Changes to a nanobody against a Velvet domain-containing protein

Target, a Velvet domain-containing protein from Mortierellaceae: MTFESVGGRIIISQAGGVTSPDSRITVRLVDMSRPEAGGITVSRQVILTGPRGRPFPIEFKILFDSQVYNPEKKYALSARIEEMTGDERLQYISAYHHPLPMNGRTLYGINILVQTIC

Starting nanobody, numbered sequentially along the chain: QVQLVESGGGLVQAGGSLRLSCTASGRTSRIYSNAWFRQAPGKEREFLATVYVIGGRTYYMDSVKGRFTISRDKGKNTVYLQMDSLKPEDTAVYYCTATDVYSDDAGYWGQGTQVTVSS

Computed backbone of the complex, before any changes:
């Protein structure tokens, strides 16, 4: 088993944003080739924002097993940020799954743009 | 709950075009993306294309890219699949789907509409 990673930053279009406190950030590495709508999660990272929230940009790093990587499949990233308490409201989401040029090796410098839910 | 109803299927000659529609009802504000799948007899379901509700970005599998176009009409809660340059191998039952913003999984499926492409 050989682990590689996909890393980068979760960003917003507006400067100076901060997440809600006590929230969960989930970044998913998704196989878009499966027949299920929305793809199949291959790996994920969960990041907690803590009592003061987290300012953007937010660094992420998802591990994946390079032996499971398949060059015939299409991979993408998505991100969401949701409150862990109360109604567990979804605050930010990536508007789509961001395609990745994966080759089974570690990728750096990937940006995931998220936006607020109206 | 979200209900999806496909329409627009039928018989068409090879080289022809057909436009499928899928109208959503119920809790449609929770829809994150809509997609089209198809299934020919004896084969596994095949994912074709997705459209994302936020911003309208699309994604296509290589097998249909350039021939099929997915789109969405926000005002009518309707997603479309425009199919051009149809081939006999496109013969299948076509399903529309919707995913929920609060779930990682496929959410809702229509009952399907038959498309038959004759030579």
């Amino acid at each position: 088993m050989t682990f590689e990673s996909v890393g980068g930053r979760i960003i917003i279009s507006q400067a100076g944003g901060v997440t809600s406190p006590d929230s969960r950030i989930t970044v998913r590495l998704v196989d878009m080739s499966r027949p299920e709508a929305g793809g199949i999660t291959v790996s994920r990272q969960v990041i907690l924002t803590g009592p003061r929230g987290r300012p953007f940009p937010i660094e992420f790093k998802i591990l994946f097993d390079s032996q499971v990587y398949n060059p015939e499949k299409k991979y993408a990233l998505s991100a969401r940020i949701e409150e862990m308490t109360g109604d567990e409201r979804l605050q930010y989401i990536s508007a789509y799954h961001h395609p990745l040029p994966m080759n089974g090796r570690t990728l750096y410098g990937i940006n995931i743009l998220v936006q607020t839910i109206c | 709950q979200v209900q999806l109803v496909e329409s627009g299927g039928g018989l068409v000659q090879a080289g022809g075009s057909l436009r499928l529609s899928c109208t959503a009802s119920g809790r449609t504000s929770r829809i994150y993306s809509n997609a089209w799948f198809r299934q020919a007899p004896g084969k596994e379901r095949e994912f074709l294309a997705t459209v994302y509700v936020i911003g309208g970005r699309t994604y296509y599998m290589d097998s249909v890219k350039g021939r099929f176009t997915i789109s969405r009409d926000k005002g009518k809660n309707t997603v479309y699949l425009q199919m051009d340059s149809l081939k006999p191998e496109d013969t299948a039952v076509y399903y529309c789907t919707a995913t929920d913003v609060y779930s990682d999984d496929a959410g809702y499926w229509g009952q399907g509409t038959q498309v038959t492409v004759s030579s």

All structures and binding effects described here were computed, and none was measured.

Mutant 1. Against the target, Thr50→Met made for a better predicted binder and became the template. The CDR2 threonine had no stable contact, and methionine just reached the target's helical Pro35. The binder's Phe47 also settled against Pro35, and its Thr97 and Thr99 against target Glu36, although Phe37 and Val101 each gave up an interaction. The benefit may have come from reseating the binder on this helix.

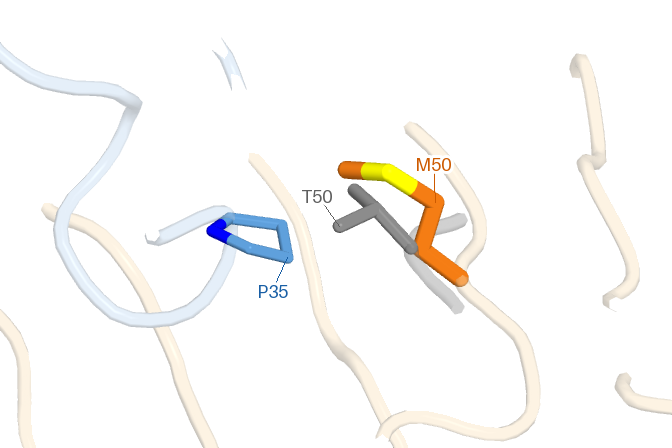
Thr50→Met beside target Pro35, with the old side chain in gray, the new one in orange and target residues in blue. Here and below, any dashes link polar atoms that lie close in one sampled model; some don't hold up in repeat predictions, and the text doesn't count them.

Mutant 2. With Tyr32→Val, predicted binding fell steeply, and the template stood. The CDR1 tyrosine had lain against the target's Ile93, Ala95, Tyr96 and His97 and hydrogen-bonded to the backbone of Ser94 and Tyr96. No reliable complex emerged with valine, which presumably could neither cover that surface nor reach those backbone groups.

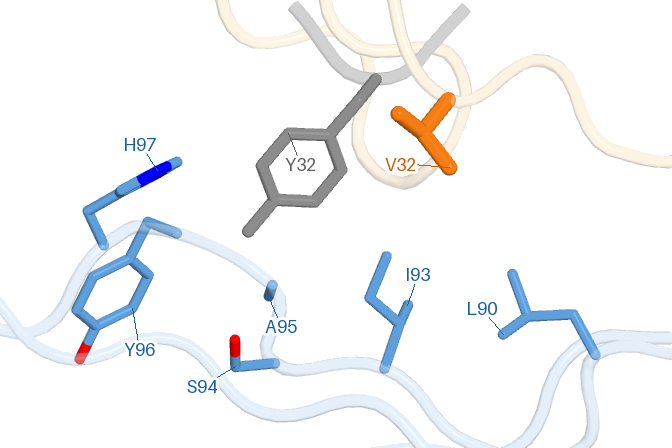
Tyr32→Val with target Leu90 and Ile93 through His97.

Mutant 3. Tyr102→Phe + Asp104→Glu amounted to a downgrade in modelled binding and was dropped. In CDR3, Phe102 touched the target's Arg80, Glu82 and Leu90 but lacked tyrosine's hydrogen bond to the Leu90 backbone. Glu104 kept the salt bridges to target Arg28 and Arg44 and bonded to Thr41, but lost the bridge to Arg80. The binder's Asp105 also lost its hold on Arg28, Ala37 and Thr41. The longer acid may have disturbed its neighbour, though neither change was tested alone.

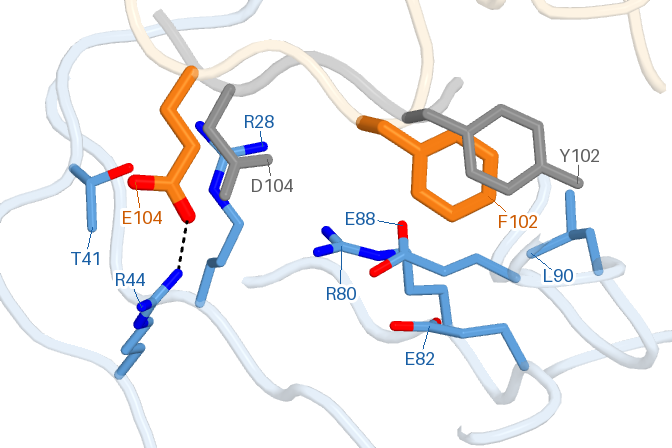
Tyr102→Phe + Asp104→Glu with target Arg28, Thr41, Arg44, Arg80, Glu82 and Leu90.

Mutant 4. Ile54→Met weakened predicted affinity and was not kept. This CDR2 residue retained its contacts with the target's Ala95 and Gln115 and added Ile93. Elsewhere, however, the binder's Asp105 lost its salt bridge to target Arg28 and its hydrogen bonds to Thr41. A small shift of the whole binder may have traded valuable polar bonds for modest extra packing.

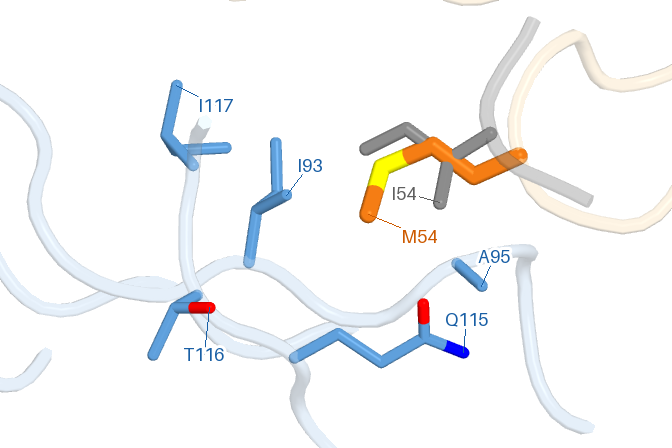
Ile54→Met with target Ile93, Ala95, Gln115 and Ile117.

Mutant 5. The binder carrying Tyr52→Phe + Val101→Gln was predicted to fall far short of the template, which stayed. Tyr52 in CDR2 had rested on the target's Tyr96 and His97, hydrogen-bonding to the histidine's side chain and backbone, while Val101 in CDR3 had covered target Leu90 and Ile93. The mutant could not be placed with confidence. Either losing the hydroxyl or putting an amide on a hydrophobic patch could have been responsible.

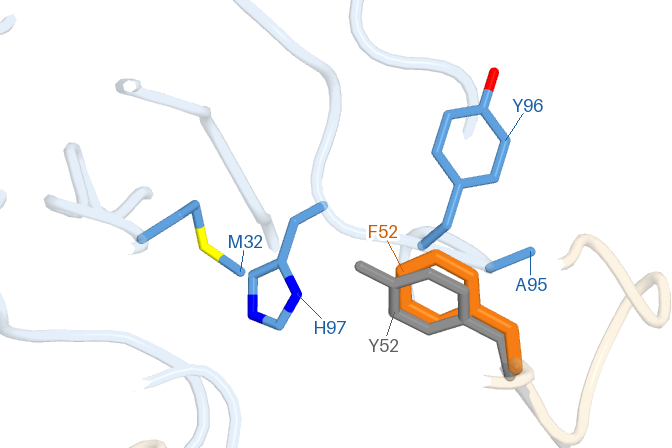
Tyr52→Phe, laid onto the template's pose, with target Met32, Ala95, Tyr96 and His97.

Mutant 6. Against the target, Ile54→Phe + Arg57→Gly gave a much poorer predicted binder and was discarded. In the template's CDR2, Ile54 had touched target Ala95 and Gln115, and Arg57 had leaned on Tyr96. No dependable binding mode remained. The ring may have been too bulky, or glycine may have loosened the loop while removing its support for Tyr96.

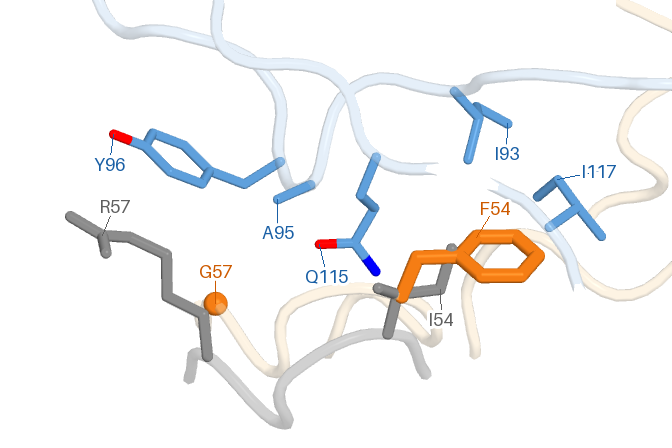
Ile54→Phe + Arg57→Gly with target Ile93, Ala95, Tyr96 and Gln115.

Mutant 7. With Ser103→Gln + Ala106→Ser, predicted binding rose, and this became the template. CDR3 position 103 made no lasting contact before or after, and position 106 kept its main-chain hydrogen bond to the target's Ala37. The binder's Asp105 gained packing against target Thr41, while its Thr99 slipped off Glu36. These small differences did not clearly explain the gain.

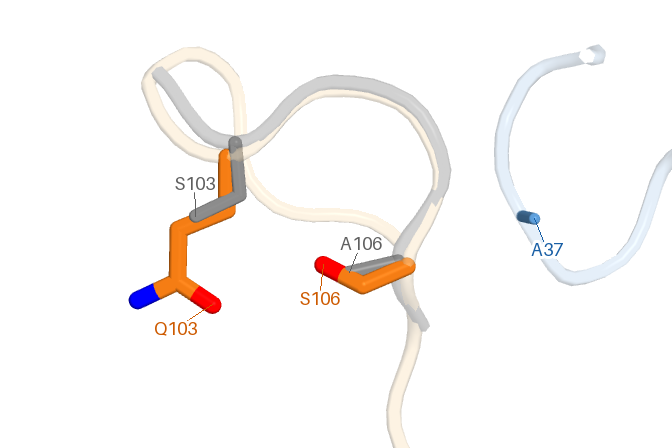
Ser103→Gln + Ala106→Ser with target Ala37.

Mutant 8. Tyr32→Phe + Thr97→Ala was a severe downgrade in computed binding and was set aside. The model gave no trustworthy complex. Phenylalanine kept the ring but lacked the hydroxyl for bonding to the target backbone at Ser94 and Tyr96, and alanine shortened a CDR3 side chain that had touched target Glu36. Together with the valine mutant, this suggested that position 32 needed the whole tyrosine, although the second change may have contributed.

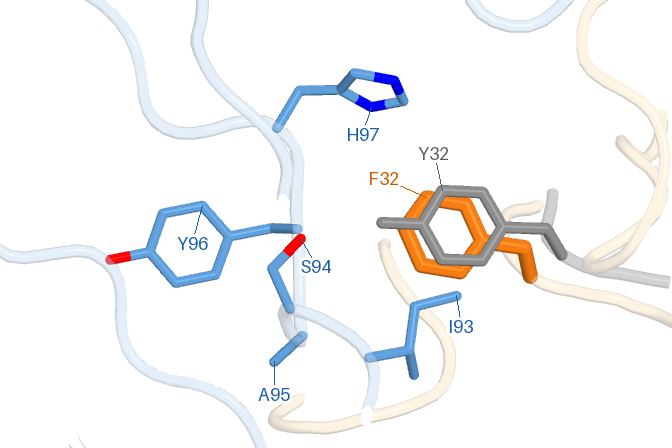
Tyr32→Phe with target Ile93 through His97.

Mutant 9. Val101→Met + Tyr102→Arg improved predicted affinity and was carried forward as the template. Met101 preserved the hydrophobic contact with the target's Leu90 and Ile93. Where tyrosine had bonded to the Leu90 backbone, Arg102 lay along Leu90, formed a salt bridge with target Glu82 and bonded to the backbone of Glu88. Arginine's aliphatic stem and charged tip suited this mixed surface, making the new charge pair a plausible cause, though the changes were not separated.

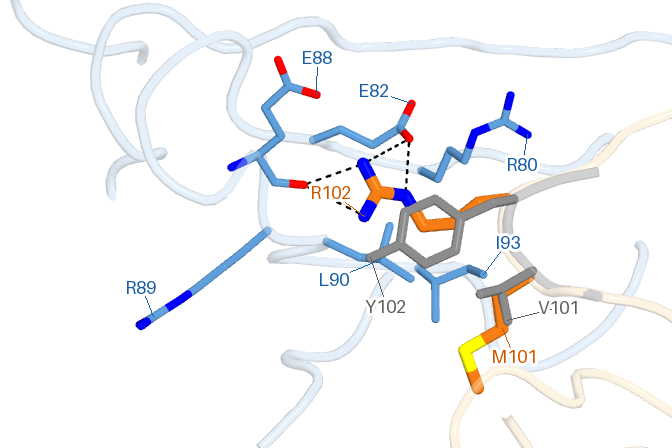
Val101→Met + Tyr102→Arg with target Glu82, Glu88, Leu90 and Ile93.

Mutant 10. The binder carrying Tyr59→Arg + Asp104→Asn was predicted to bind far less well than the template and was dropped. Asp104 had formed salt bridges with the target's Arg28, Arg44 and Arg80, while Tyr59 in CDR2 had only grazed target Lys74. No convincing complex was obtained. Asparagine removed the charge facing the arginines, and Arg59 brought a positive charge near a lysine, so both changes probably worked against the local electrostatics.

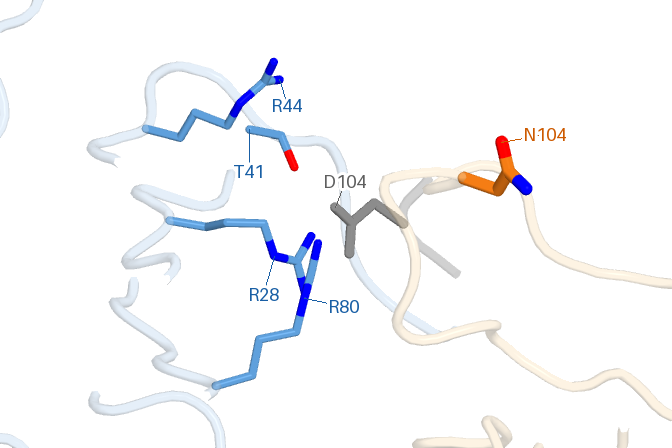
Asp104→Asn with target Arg28, Thr41, Arg44 and Arg80.

Mutant 11. Against the target, Asp105→Val made for a far weaker predicted binder, leaving the template in place. The CDR3 aspartate had paired with target Arg28, hydrogen-bonded to the side chain and backbone of Thr41, and made a main-chain bond to Ala37. Valine merely brushed Ala37. The binder's Arg102 also lost packing on Glu82 and Leu90, and its Ser106 lost the bond to Ala37, suggesting that Asp105 had anchored much of the loop.

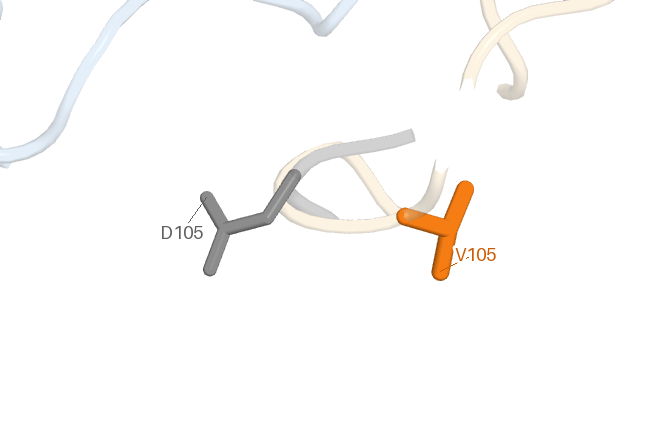
Asp105→Val, with the old binder laid onto the new pose and no target residue near enough to draw.

Mutant 12. With Tyr52→Thr + Ala98→Glu, expected binding dropped sharply, and the template was retained. The binder's position on the target became uncertain. Threonine was probably too short to replace tyrosine's packing on target Tyr96 and His97 or its bonds to His97. In CDR3, Ala98 had sat at the edge of target Glu36, where another acid could have been repelled. The two effects could not be told apart.

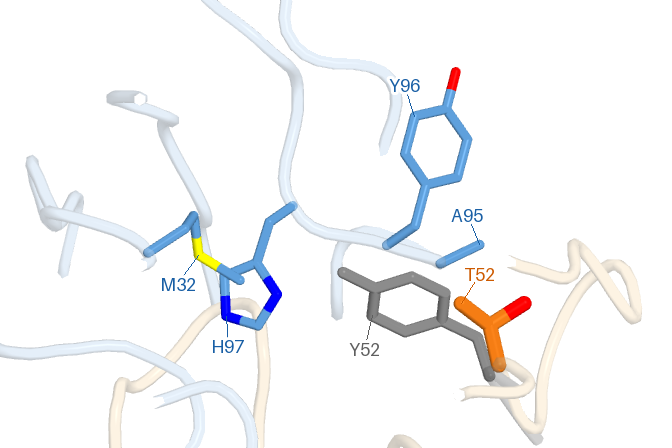
Tyr52→Thr, laid onto the template's pose, with target Met32, Ala95, Tyr96 and His97.

Mutant 13. Ile54→Arg + Arg102→Ser was a major downgrade in modelled binding and went no further. No well-defined complex was found. The first change put a long, charged side chain where isoleucine had rested on target Ala95. The second removed the reach and charge that had engaged target Glu82, Glu88 and Leu90. Either could have accounted for the loss.

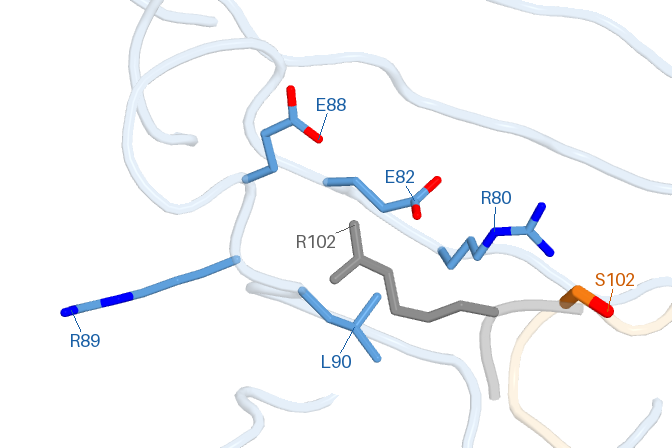
Arg102→Ser, laid onto the template's pose, with target Arg80, Glu82, Glu88 and Leu90.

Mutant 14. Asp104→Gln greatly weakened predicted affinity and was not adopted. Glutamine still touched the target's Arg28 and Arg80 and hydrogen-bonded to Arg28, but the salt bridges were gone. The binder's Arg102 also parted from target Glu82, and its Tyr32 lost packing on Tyr96. This single change supported a need for negative charge at 104, and the earlier glutamate mutant hinted that a short side chain mattered too.

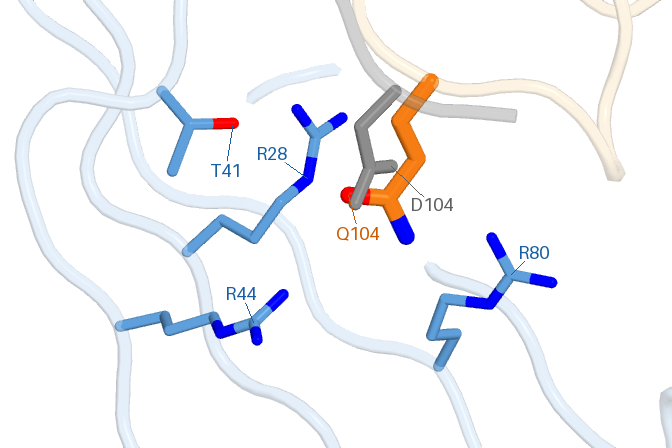
Asp104→Gln with target Arg28, Thr41, Arg44 and Arg80.

Mutant 15. The binder carrying Arg102→Val + Asp105→Met lagged far behind the template in predicted binding and was discarded. It had no reliable placement on the target. Hydrophobic side chains could replace neither Arg102's salt bridge to target Glu82 nor Asp105's polar bonds to Arg28 and Thr41. The loss was consistent with that seen for valine alone at 105.

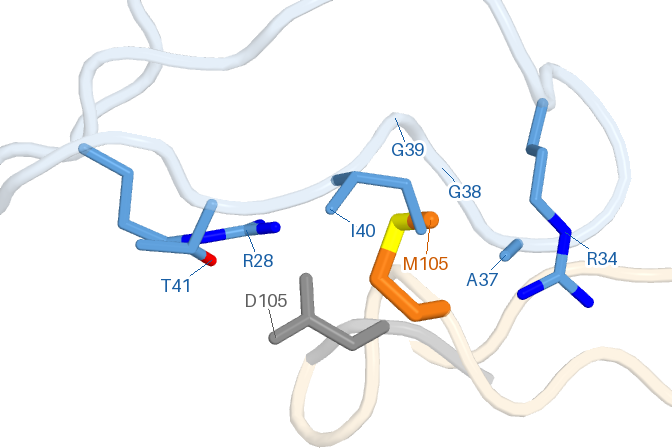
Asp105→Met, laid onto the template's pose, with target Arg28, Ala37 and Thr41.

Mutant 16. Against the target, Thr99→Ile gave a much worse predicted binder, so the template stood. This CDR3 residue kept its contact with target Ala37 and added Glu36, but the binder's Arg102 lost its packing and salt bridge with Glu82. The larger side chain may have nudged the loop away from that partner, although the contacts only partly explained so large a drop.

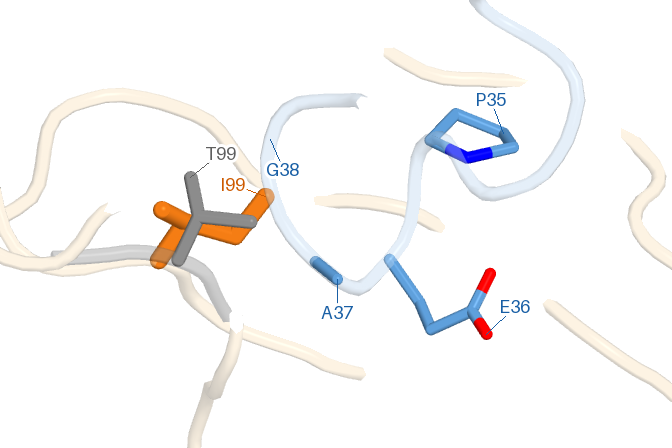
Thr99→Ile with target Pro35, Glu36, Ala37 and Gly38.

The best design was mutant 9, carrying Thr50→Met + Val101→Met + Tyr102→Arg + Ser103→Gln + Ala106→Ser. It was predicted to bind far better than the starting nanobody, with a confidently modelled interface.

Final sequence: QVQLVESGGGLVQAGGSLRLSCTASGRTSRIYSNAWFRQAPGKEREFLAMVYVIGGRTYYMDSVKGRFTISRDKGKNTVYLQMDSLKPEDTAVYYCTATDMRQDDSGYWGQGTQVTVSS

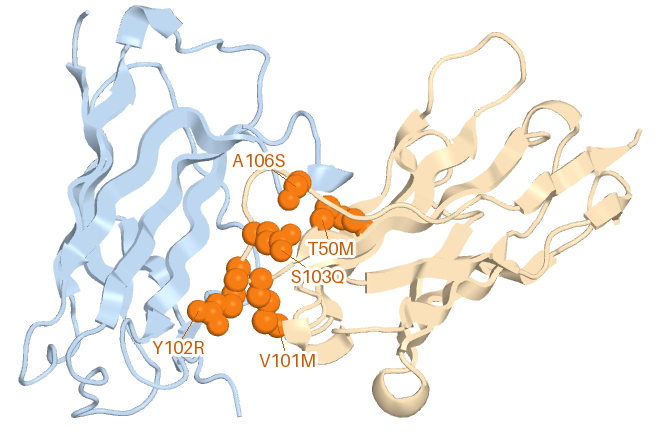
The final complex, with the target in pale blue, the binder in pale orange and the side chains that differ from the start as orange spheres.

The predictions favored a CDR3 that matched the charges on the target's strands: aspartate at binder position 104 for Arg28, Arg44 and Arg80, aspartate at 105 for Arg28 and Thr41, and arginine at 102 for Glu82. Beside these, a hydrophobic residue at 101 suited target Leu90 and Ile93. Along the target's Ser94–His97 loop, they favored tyrosines at binder positions 32 and 52, providing both ring packing and hydrogen bonds, with isoleucine at 54. At the target's Pro35–Ala37 helix, they favored methionine at binder position 50, threonine at 99 and a main-chain bond from 106.

The changes to avoid, by the same predictions, were neutralizing either aspartate, shrinking Tyr32 and lengthening the side chain at 54 or 99. Replacing Tyr52 or Arg102, or removing the Tyr32 hydroxyl, also looked costly, though only in paired changes. Extra local packing did not pay when a salt bridge elsewhere in CDR3 was lost with it.